Fitting a nanobody to a bacterial Rrf2 family regulator

How does a binder cover a surface where oily and charged side chains sit side by side? This site on a bacterial Rrf2 family transcriptional regulator mixes leucine, isoleucine and valine with glutamate, aspartate and arginine, across helices and loops. Burying the first group is generally favorable, while burying the second costs water that polar partners must replace.

The target sequence is: MLLTRASEYALLSLDVIRNSNVPMGAEQLATDLCIPKSFLAKILQSLAKKGILESRKGAHGGFILAKTIENISVREVIVAAEGKAPAVFDCTSYVATCPNGAIGT

The starting nanobody is: QVQLQESGGGLVQPGGSLRLSCSASGSIYSILYMGWYRQALGKQRELVANIRLSGTTNYIDSVKGRFTISRDNAKNMVYLQMNSLKPEDTAVYFCNALAVLRGGYLRLYDYWGQGTQVTVSS

Here is the predicted structure of the unmutated complex.
Amino acid sequence: MLLTRASEYALLSLDVIRNSNVPMGAEQLATDLCIPKSFLAKILQSLAKKGILESRKGAHGGFILAKTIENISVREVIVAAEGKAPAVFDCTSYVATCPNGAIGT
Amino acid sequence: QVQLQESGGGLVQPGGSLRLSCSASGSIYSILYMGWYRQALGKQRELVANIRLSGTTNYIDSVKGRFTISRDNAKNMVYLQMNSLKPEDTAVYFCNALAVLRGGYLRLYDYWGQGTQVTVSS
């Protein structure tokens, strides 16, 4: 499995947001991370739709974590960012394995 | 659990070059960025350069054009090629990584190496 740009940006954004004491807007995040704003905005909206982030309205609005970072799964971030479940957990076995039994998928 | 191990430091004359290496090992799912900080005697630790999984780089102004950061994602290695070294580059250089660990939940931690001394002196 390879981490896509969308998943990378989602994870980087979560790191910035978790370390912020104020809601973080898409424009500020895009500037801080050097990421295209329109692409990042889509990712942040998807994270909010999936309950990972919460959107705050108003002049001091932006995004905050909807739950603590420790309660956010890697899988749900990737699904929200990419719109599908990737083969994040590569399985390798000689006998009793994951149903697909593949190395490096 | 991630361990970072630096190598490549040493003593060099002004104008010289060094190449720092850092390896990351442990239960790593992905490393979002790797980089280098430095701390001179009596000063605070400062960012030197970092490089993201995508290859995007960032440098402080004082090293632009002289230092080059690169990474090998397959080996979880980061390198810092330091050319045209100056006495003010003398510091302990620390490898740093923001890593996502294997497992179900996010563990977004900054990891640090023990540091490698770079001394630029005539």

All structures and outcomes here are computed predictions, not laboratory measurements. Numbering runs sequentially along each chain, without an antibody scheme. The nanobody meets the target through its three binding loops, CDR1, CDR2 and CDR3. Each design is built from and compared with the reference, the best design so far, which at first is the starting nanobody.

What happens with L106S, in CDR3? The modelled interaction gets much weaker. In the reference, the binder's Leu106 nestles among target Leu11, Ile69, Ile72 and Val74, and its backbone hydrogen-bonds to that of Ile72. With serine, no reliable binding arrangement emerges. A small polar side chain probably leaves this oily pocket unfilled.

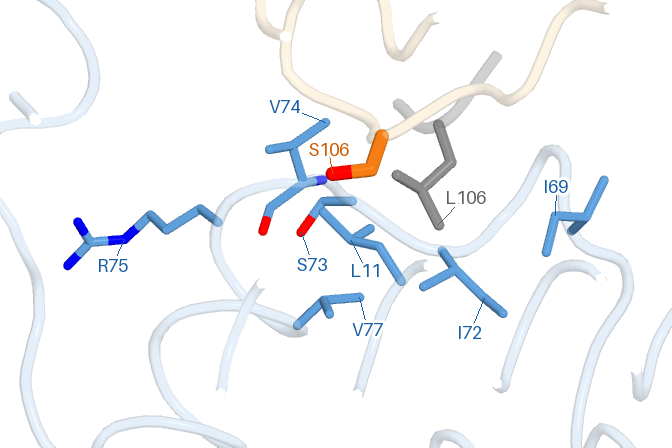
L106S overlaid on the earlier pose near target Leu11, Ile69, Ile72 and Val74, with the old side chain gray, the new one orange and target residues blue. The close-ups each come from a single predicted structure, whose polar contacts are dashed; the text follows the consensus of the predictions, so the two can differ.

How does R52F fare in CDR2? It is predicted to be very harmful. The binder's Arg52 lies against target Leu12 and hydrogen-bonds to the backbone of target Leu33. Phenylalanine offers nonpolar surface but cannot donate that bond, which may be why the complex becomes uncertain.

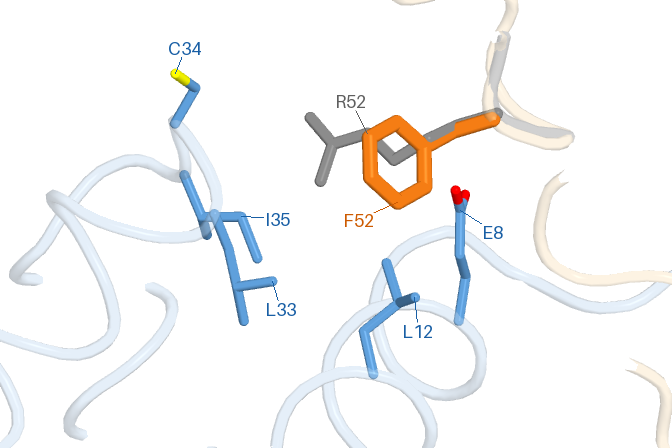
R52F overlaid on the earlier pose, beside target Leu12 and Leu33.

What about L98V, in CDR3? The modelled interaction gets weaker. The binder's Leu98 rests on target Asp15, which the shorter valine only grazes. Elsewhere, binder Tyr33 gains a hydrogen bond to Asp15 and binder Val100 meets target Leu11, but these apparently do not make up for the lost reach.

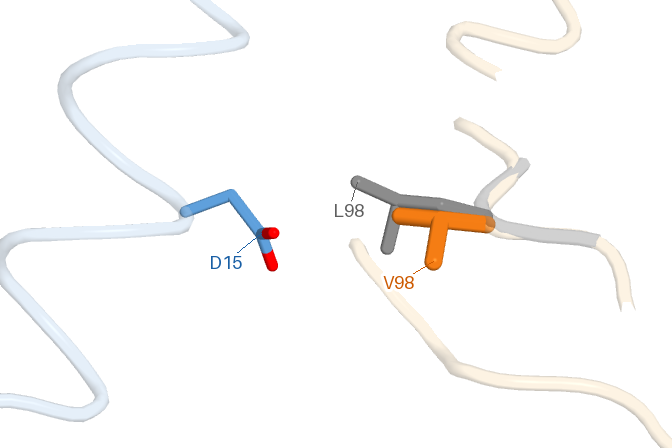
L98V beside target Asp15, with the old binder overlaid on the new pose.

What does L32R do in CDR1? The prediction is that it does great harm. The binder's Leu32 sits on target Leu11 and Leu12, whereas the arginine design finds no dependable placement. Pressing a charge against two leucines is a likely cause.

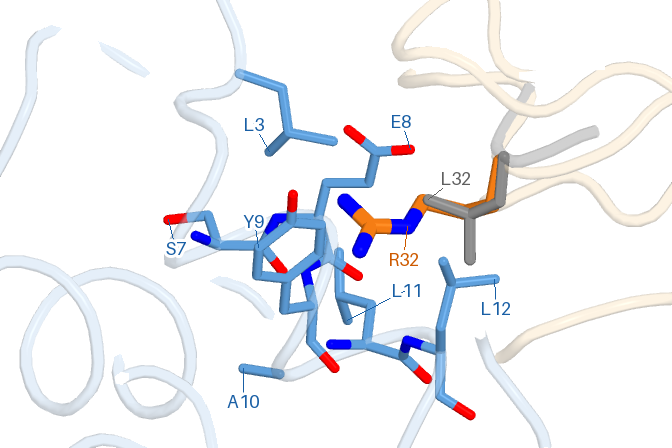
L32R overlaid on the earlier pose, near target Leu11 and Leu12.

Does S54N, in CDR2, make a difference? It is predicted to be harmless, with no clear gain. The binder's Ser54 just brushes target Glu8, while asparagine leans on it and hydrogen-bonds to target Tyr9. Added contacts need not improve a design, and the reference keeps serine.

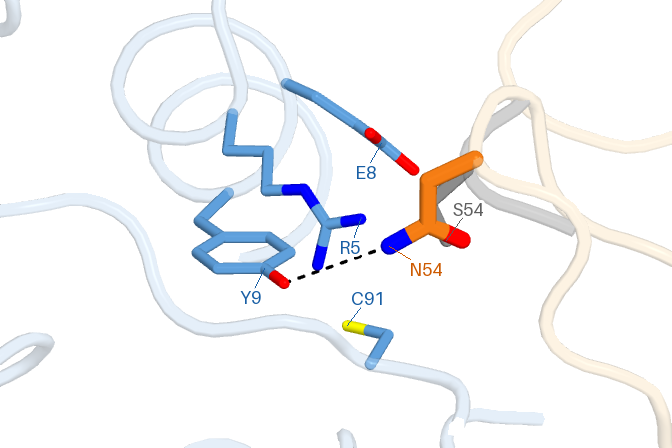
S54N near target Glu8 and Tyr9, with the old binder overlaid on the new pose.

How does L106Y turn out? The modelled interaction gets far weaker, and the nanobody's position becomes unclear. Tyrosine brings a rigid ring and a hydroxyl to the spot where leucine meets target Leu11, Ile69, Ile72 and Val74. Given the serine result too, the pocket seems to need a particular fit that bulk alone cannot supply.

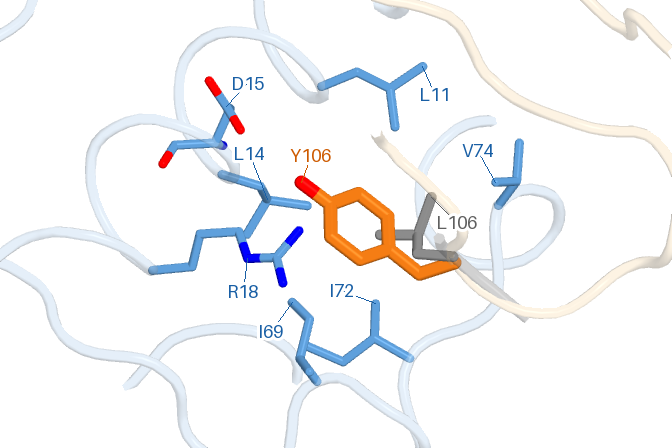
L106Y among target Leu11, Ile69, Ile72 and Val74.

What comes of pairing Y29K, in CDR1, with S54N? Together they are predicted to be very harmful, leaving no trustworthy complex. In the reference, binder Tyr29 covers target Met1, Val74 and Ile78, all nonpolar, and binder Ser54 skims Glu8. Since S54N alone is tolerated, suspicion falls on the charged lysine, though it is not tested by itself.

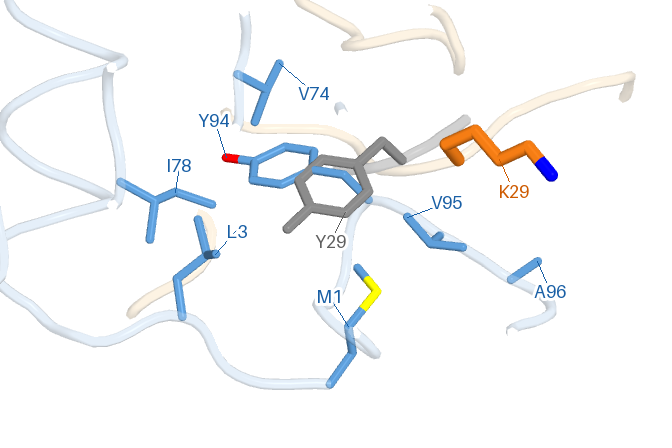
Y29K near target Met1, Val74 and Ile78.

What if Y105T and L108W enter CDR3 together? The modelled interaction weakens sharply, and no convincing arrangement remains. The binder's Tyr105 lies across target Glu70, Asn71 and Ser73, while its Leu108 touches target Asp15 and hydrogen-bonds through its backbone to Arg18. Threonine may cover too little, or tryptophan may crowd its neighbors; this design cannot separate the two.

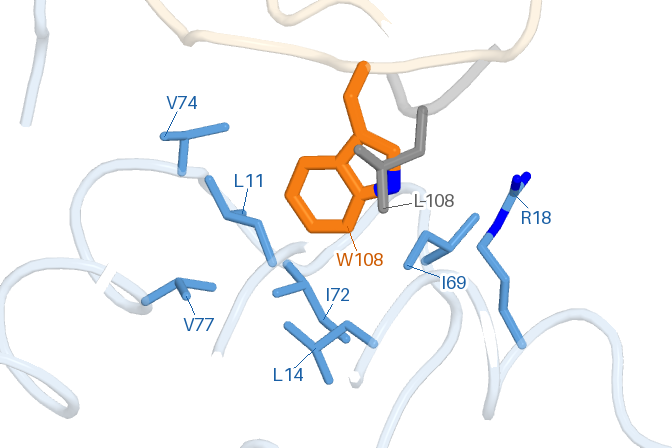
L108W near target Leu11, Leu14, Arg18 and Ile69.

And L106Q? This change is predicted to be severely harmful, with no well-defined complex. Glutamine is closer to leucine in size, but the nonpolar side chains of target Leu11, Ile69, Ile72 and Val74 offer its amide no partner. Polarity, as well as fit, appears to matter.

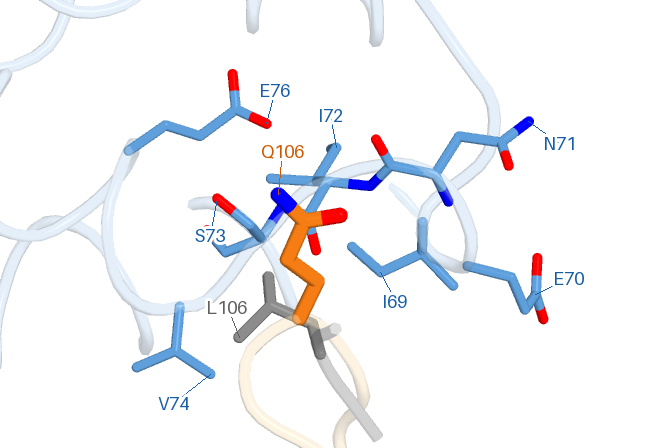
L106Q overlaid on the earlier pose, near target Ile69, Ile72 and Val74.

What is the effect of L32G with R52L? The modelled interaction gets much weaker, and the nanobody cannot be placed reliably. Glycine removes the side chain that covers target Leu11 and Leu12, and leucine cannot reproduce arginine's bond to the backbone of target Leu33. Either loss could be responsible.

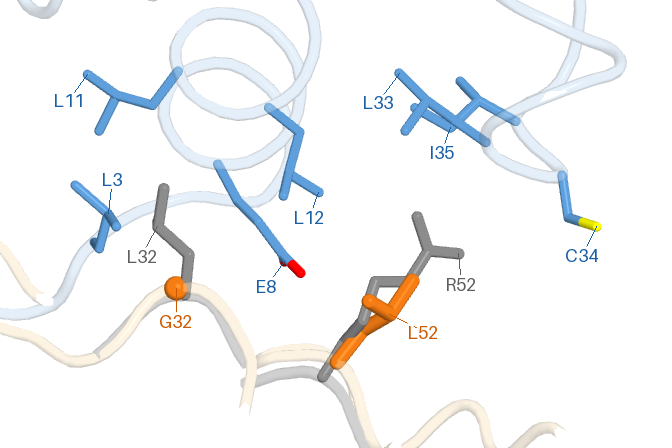
R52L and L32G overlaid on the earlier pose, near target Leu11, Leu12 and Leu33.

Where does L106F lead? It is predicted to be very harmful. Phenylalanine is nonpolar, like the leucine that sits among target Leu11, Ile69, Ile72 and Val74, yet it yields no credible complex. Taken together, the four replacements suggest that this pocket wants both oily character and leucine's compact, branched shape.

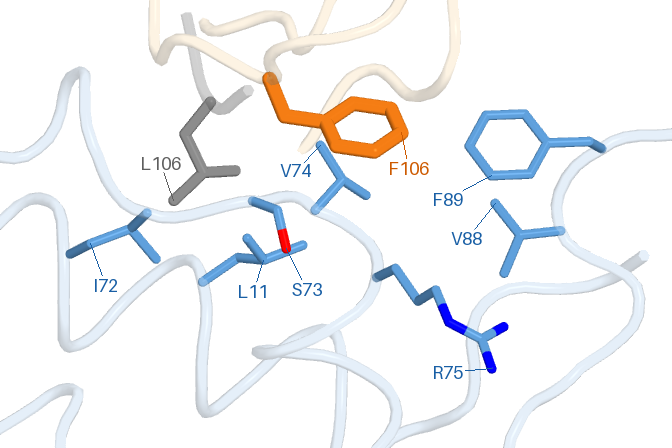
L106F overlaid on the earlier pose, near target Leu11, Ile72 and Val74.

What does Y29H bring? The modelled interaction gets stronger. The binder's Tyr29 touches target Met1, Val74 and Ile78, while the smaller histidine ring keeps only Val74. The contacts do not explain the improvement. This design becomes the reference, carrying His29 forward.

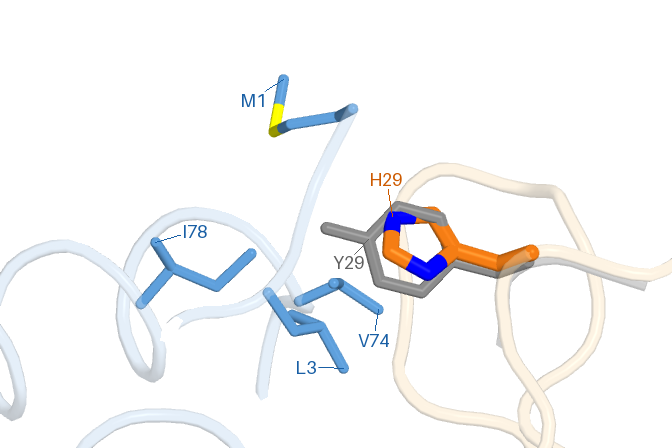
Y29H near target Met1, Val74 and Ile78, with the old binder overlaid on the new pose.

How does the new reference respond to L108F? The change is predicted to be highly harmful. Here binder Leu108 rests on target Asp15 and Arg18 and keeps its backbone hydrogen bond to Arg18. With phenylalanine the binding arrangement is uncertain, perhaps because a ring is harder to accommodate at this spot.

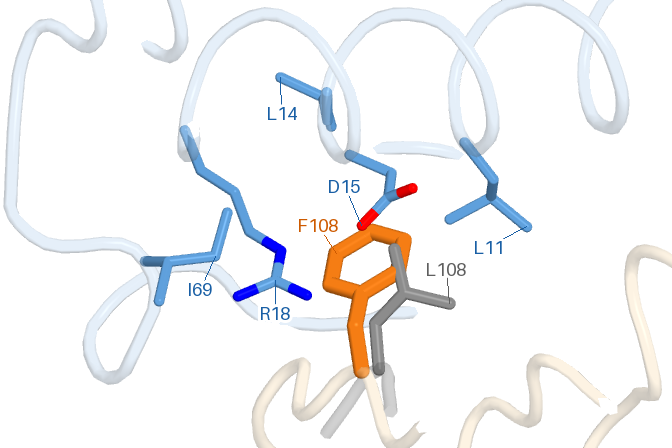
L108F near target Leu11, Leu14, Asp15, Arg18 and Ile69.

What follows from L53S, in CDR2? It is predicted to be helpful. The binder's Leu53 lies on target Leu3; serine gives that up and hydrogen-bonds to target Glu8 through both side chain and backbone. Neighboring binder Ser54 also gains a backbone bond to Glu8. A small polar residue plausibly lets the loop surround the carboxylate with donors. The reference now holds His29 and Ser53.

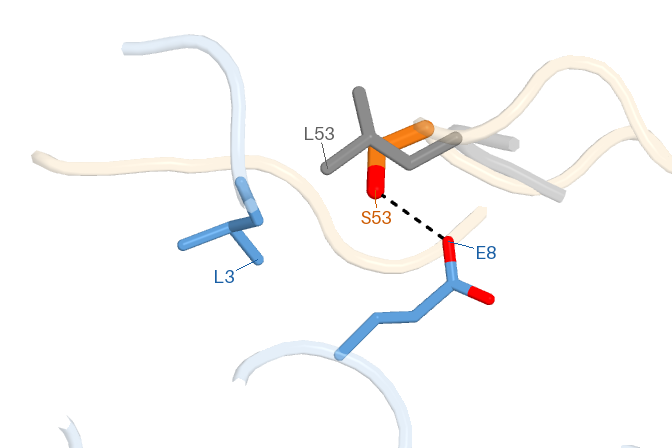
L53S beside target Leu3 and Glu8.

How do S30V, in CDR1, and L108F perform together? The modelled interaction gets weaker. Binder Val30 touches target Leu3, just as serine does. Binder Phe108 adds target Leu11, Leu14 and Ile69 to the Asp15 and Arg18 contacts, but the backbone bond to Arg18 disappears, and binder His29 leaves target Val74. The ring can evidently fit in this setting, possibly at the expense of other contacts, though neither change can be blamed alone. The reference stands.

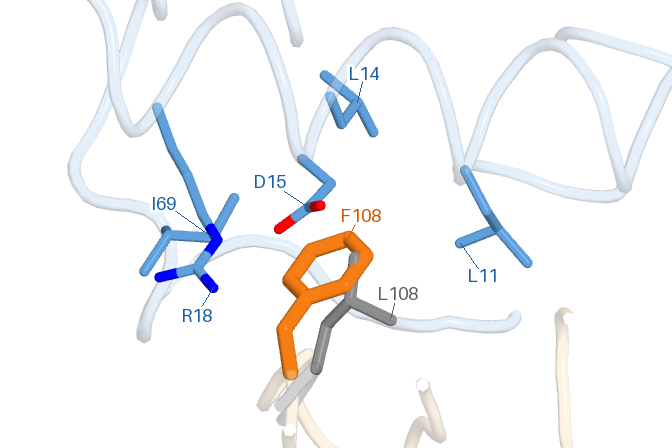
L108F among target Leu11, Leu14, Asp15, Arg18 and Ile69.

What results from H29Y with Y33K, both in CDR1? The pair is predicted to be helpful. Binder His29 touches only target Val74; the restored tyrosine also lies on Met1, and their backbones hydrogen-bond. Binder Tyr33 contacts target Leu12 and Ile103, whereas lysine has no lasting partner on the target. Meanwhile binder Ser30 gains a bond to the Met1 backbone, and binder Ser54 loses touch with target Arg5. A better grip on the target's N-terminus may contribute, but the credit cannot be divided between the changes. Both are kept.

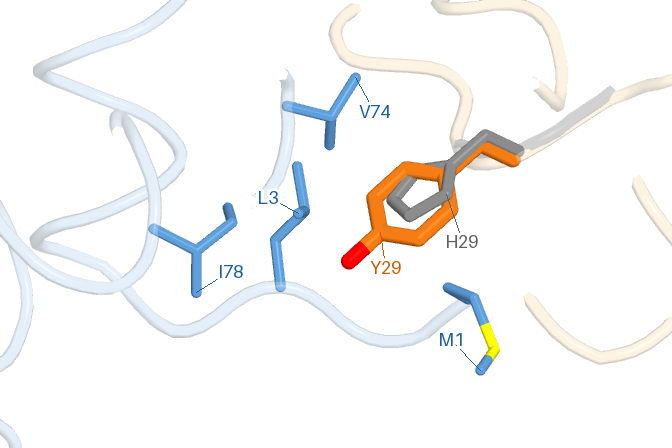
H29Y near target Met1, Leu3, Val74 and Ile78.

That design is the best overall, and its modelled interaction is much stronger than the starting one, with a confidently predicted interface. Because position 29 returns to tyrosine, it differs from the start only by Y33K and L53S.

Its sequence is: QVQLQESGGGLVQPGGSLRLSCSASGSIYSILKMGWYRQALGKQRELVANIRSSGTTNYIDSVKGRFTISRDNAKNMVYLQMNSLKPEDTAVYFCNALAVLRGGYLRLYDYWGQGTQVTVSS

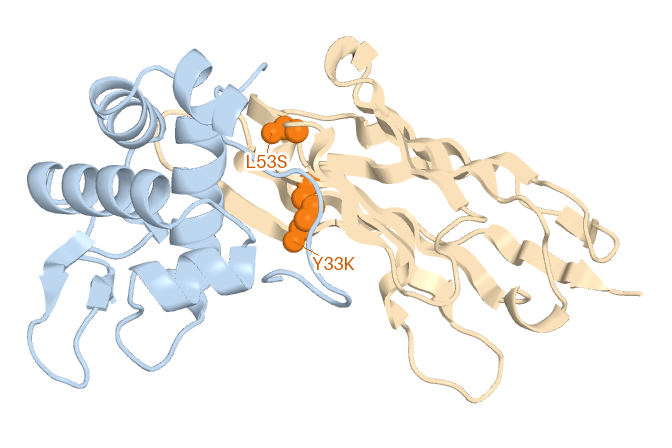
The final complex, with the target pale blue, the binder pale orange and side chains that differ from the start as orange spheres.

So what does this target want from a binder? The predictions favor leucine at binder position 106, filling the pocket of target Leu11, Ile69, Ile72 and Val74, with binder Gly104 and Leu106 pairing backbone to backbone with Val74 and Ile72. They favor binder Leu32 over the target's Leu11 and Leu12, and binder Arg52 reaching the backbone of Leu33. Binder Leu98 and Leu108 cover target Asp15, with Leu108 also bonding to Arg18, and binder Tyr105 lies on target Glu70 and Asn71, although its role is never isolated.

At target Glu8, the predictions favor small hydrogen-bond donors, the binder's Ser53 and Ser54. Near target Met1 and Val74, they accept a ring at binder position 29, either histidine or, alongside Lys33, tyrosine. They argue against polar or aromatic replacements at binder position 106, a charge at 32 and probably at 29, losing the donor at 52, shortening 98, and placing large rings at 108.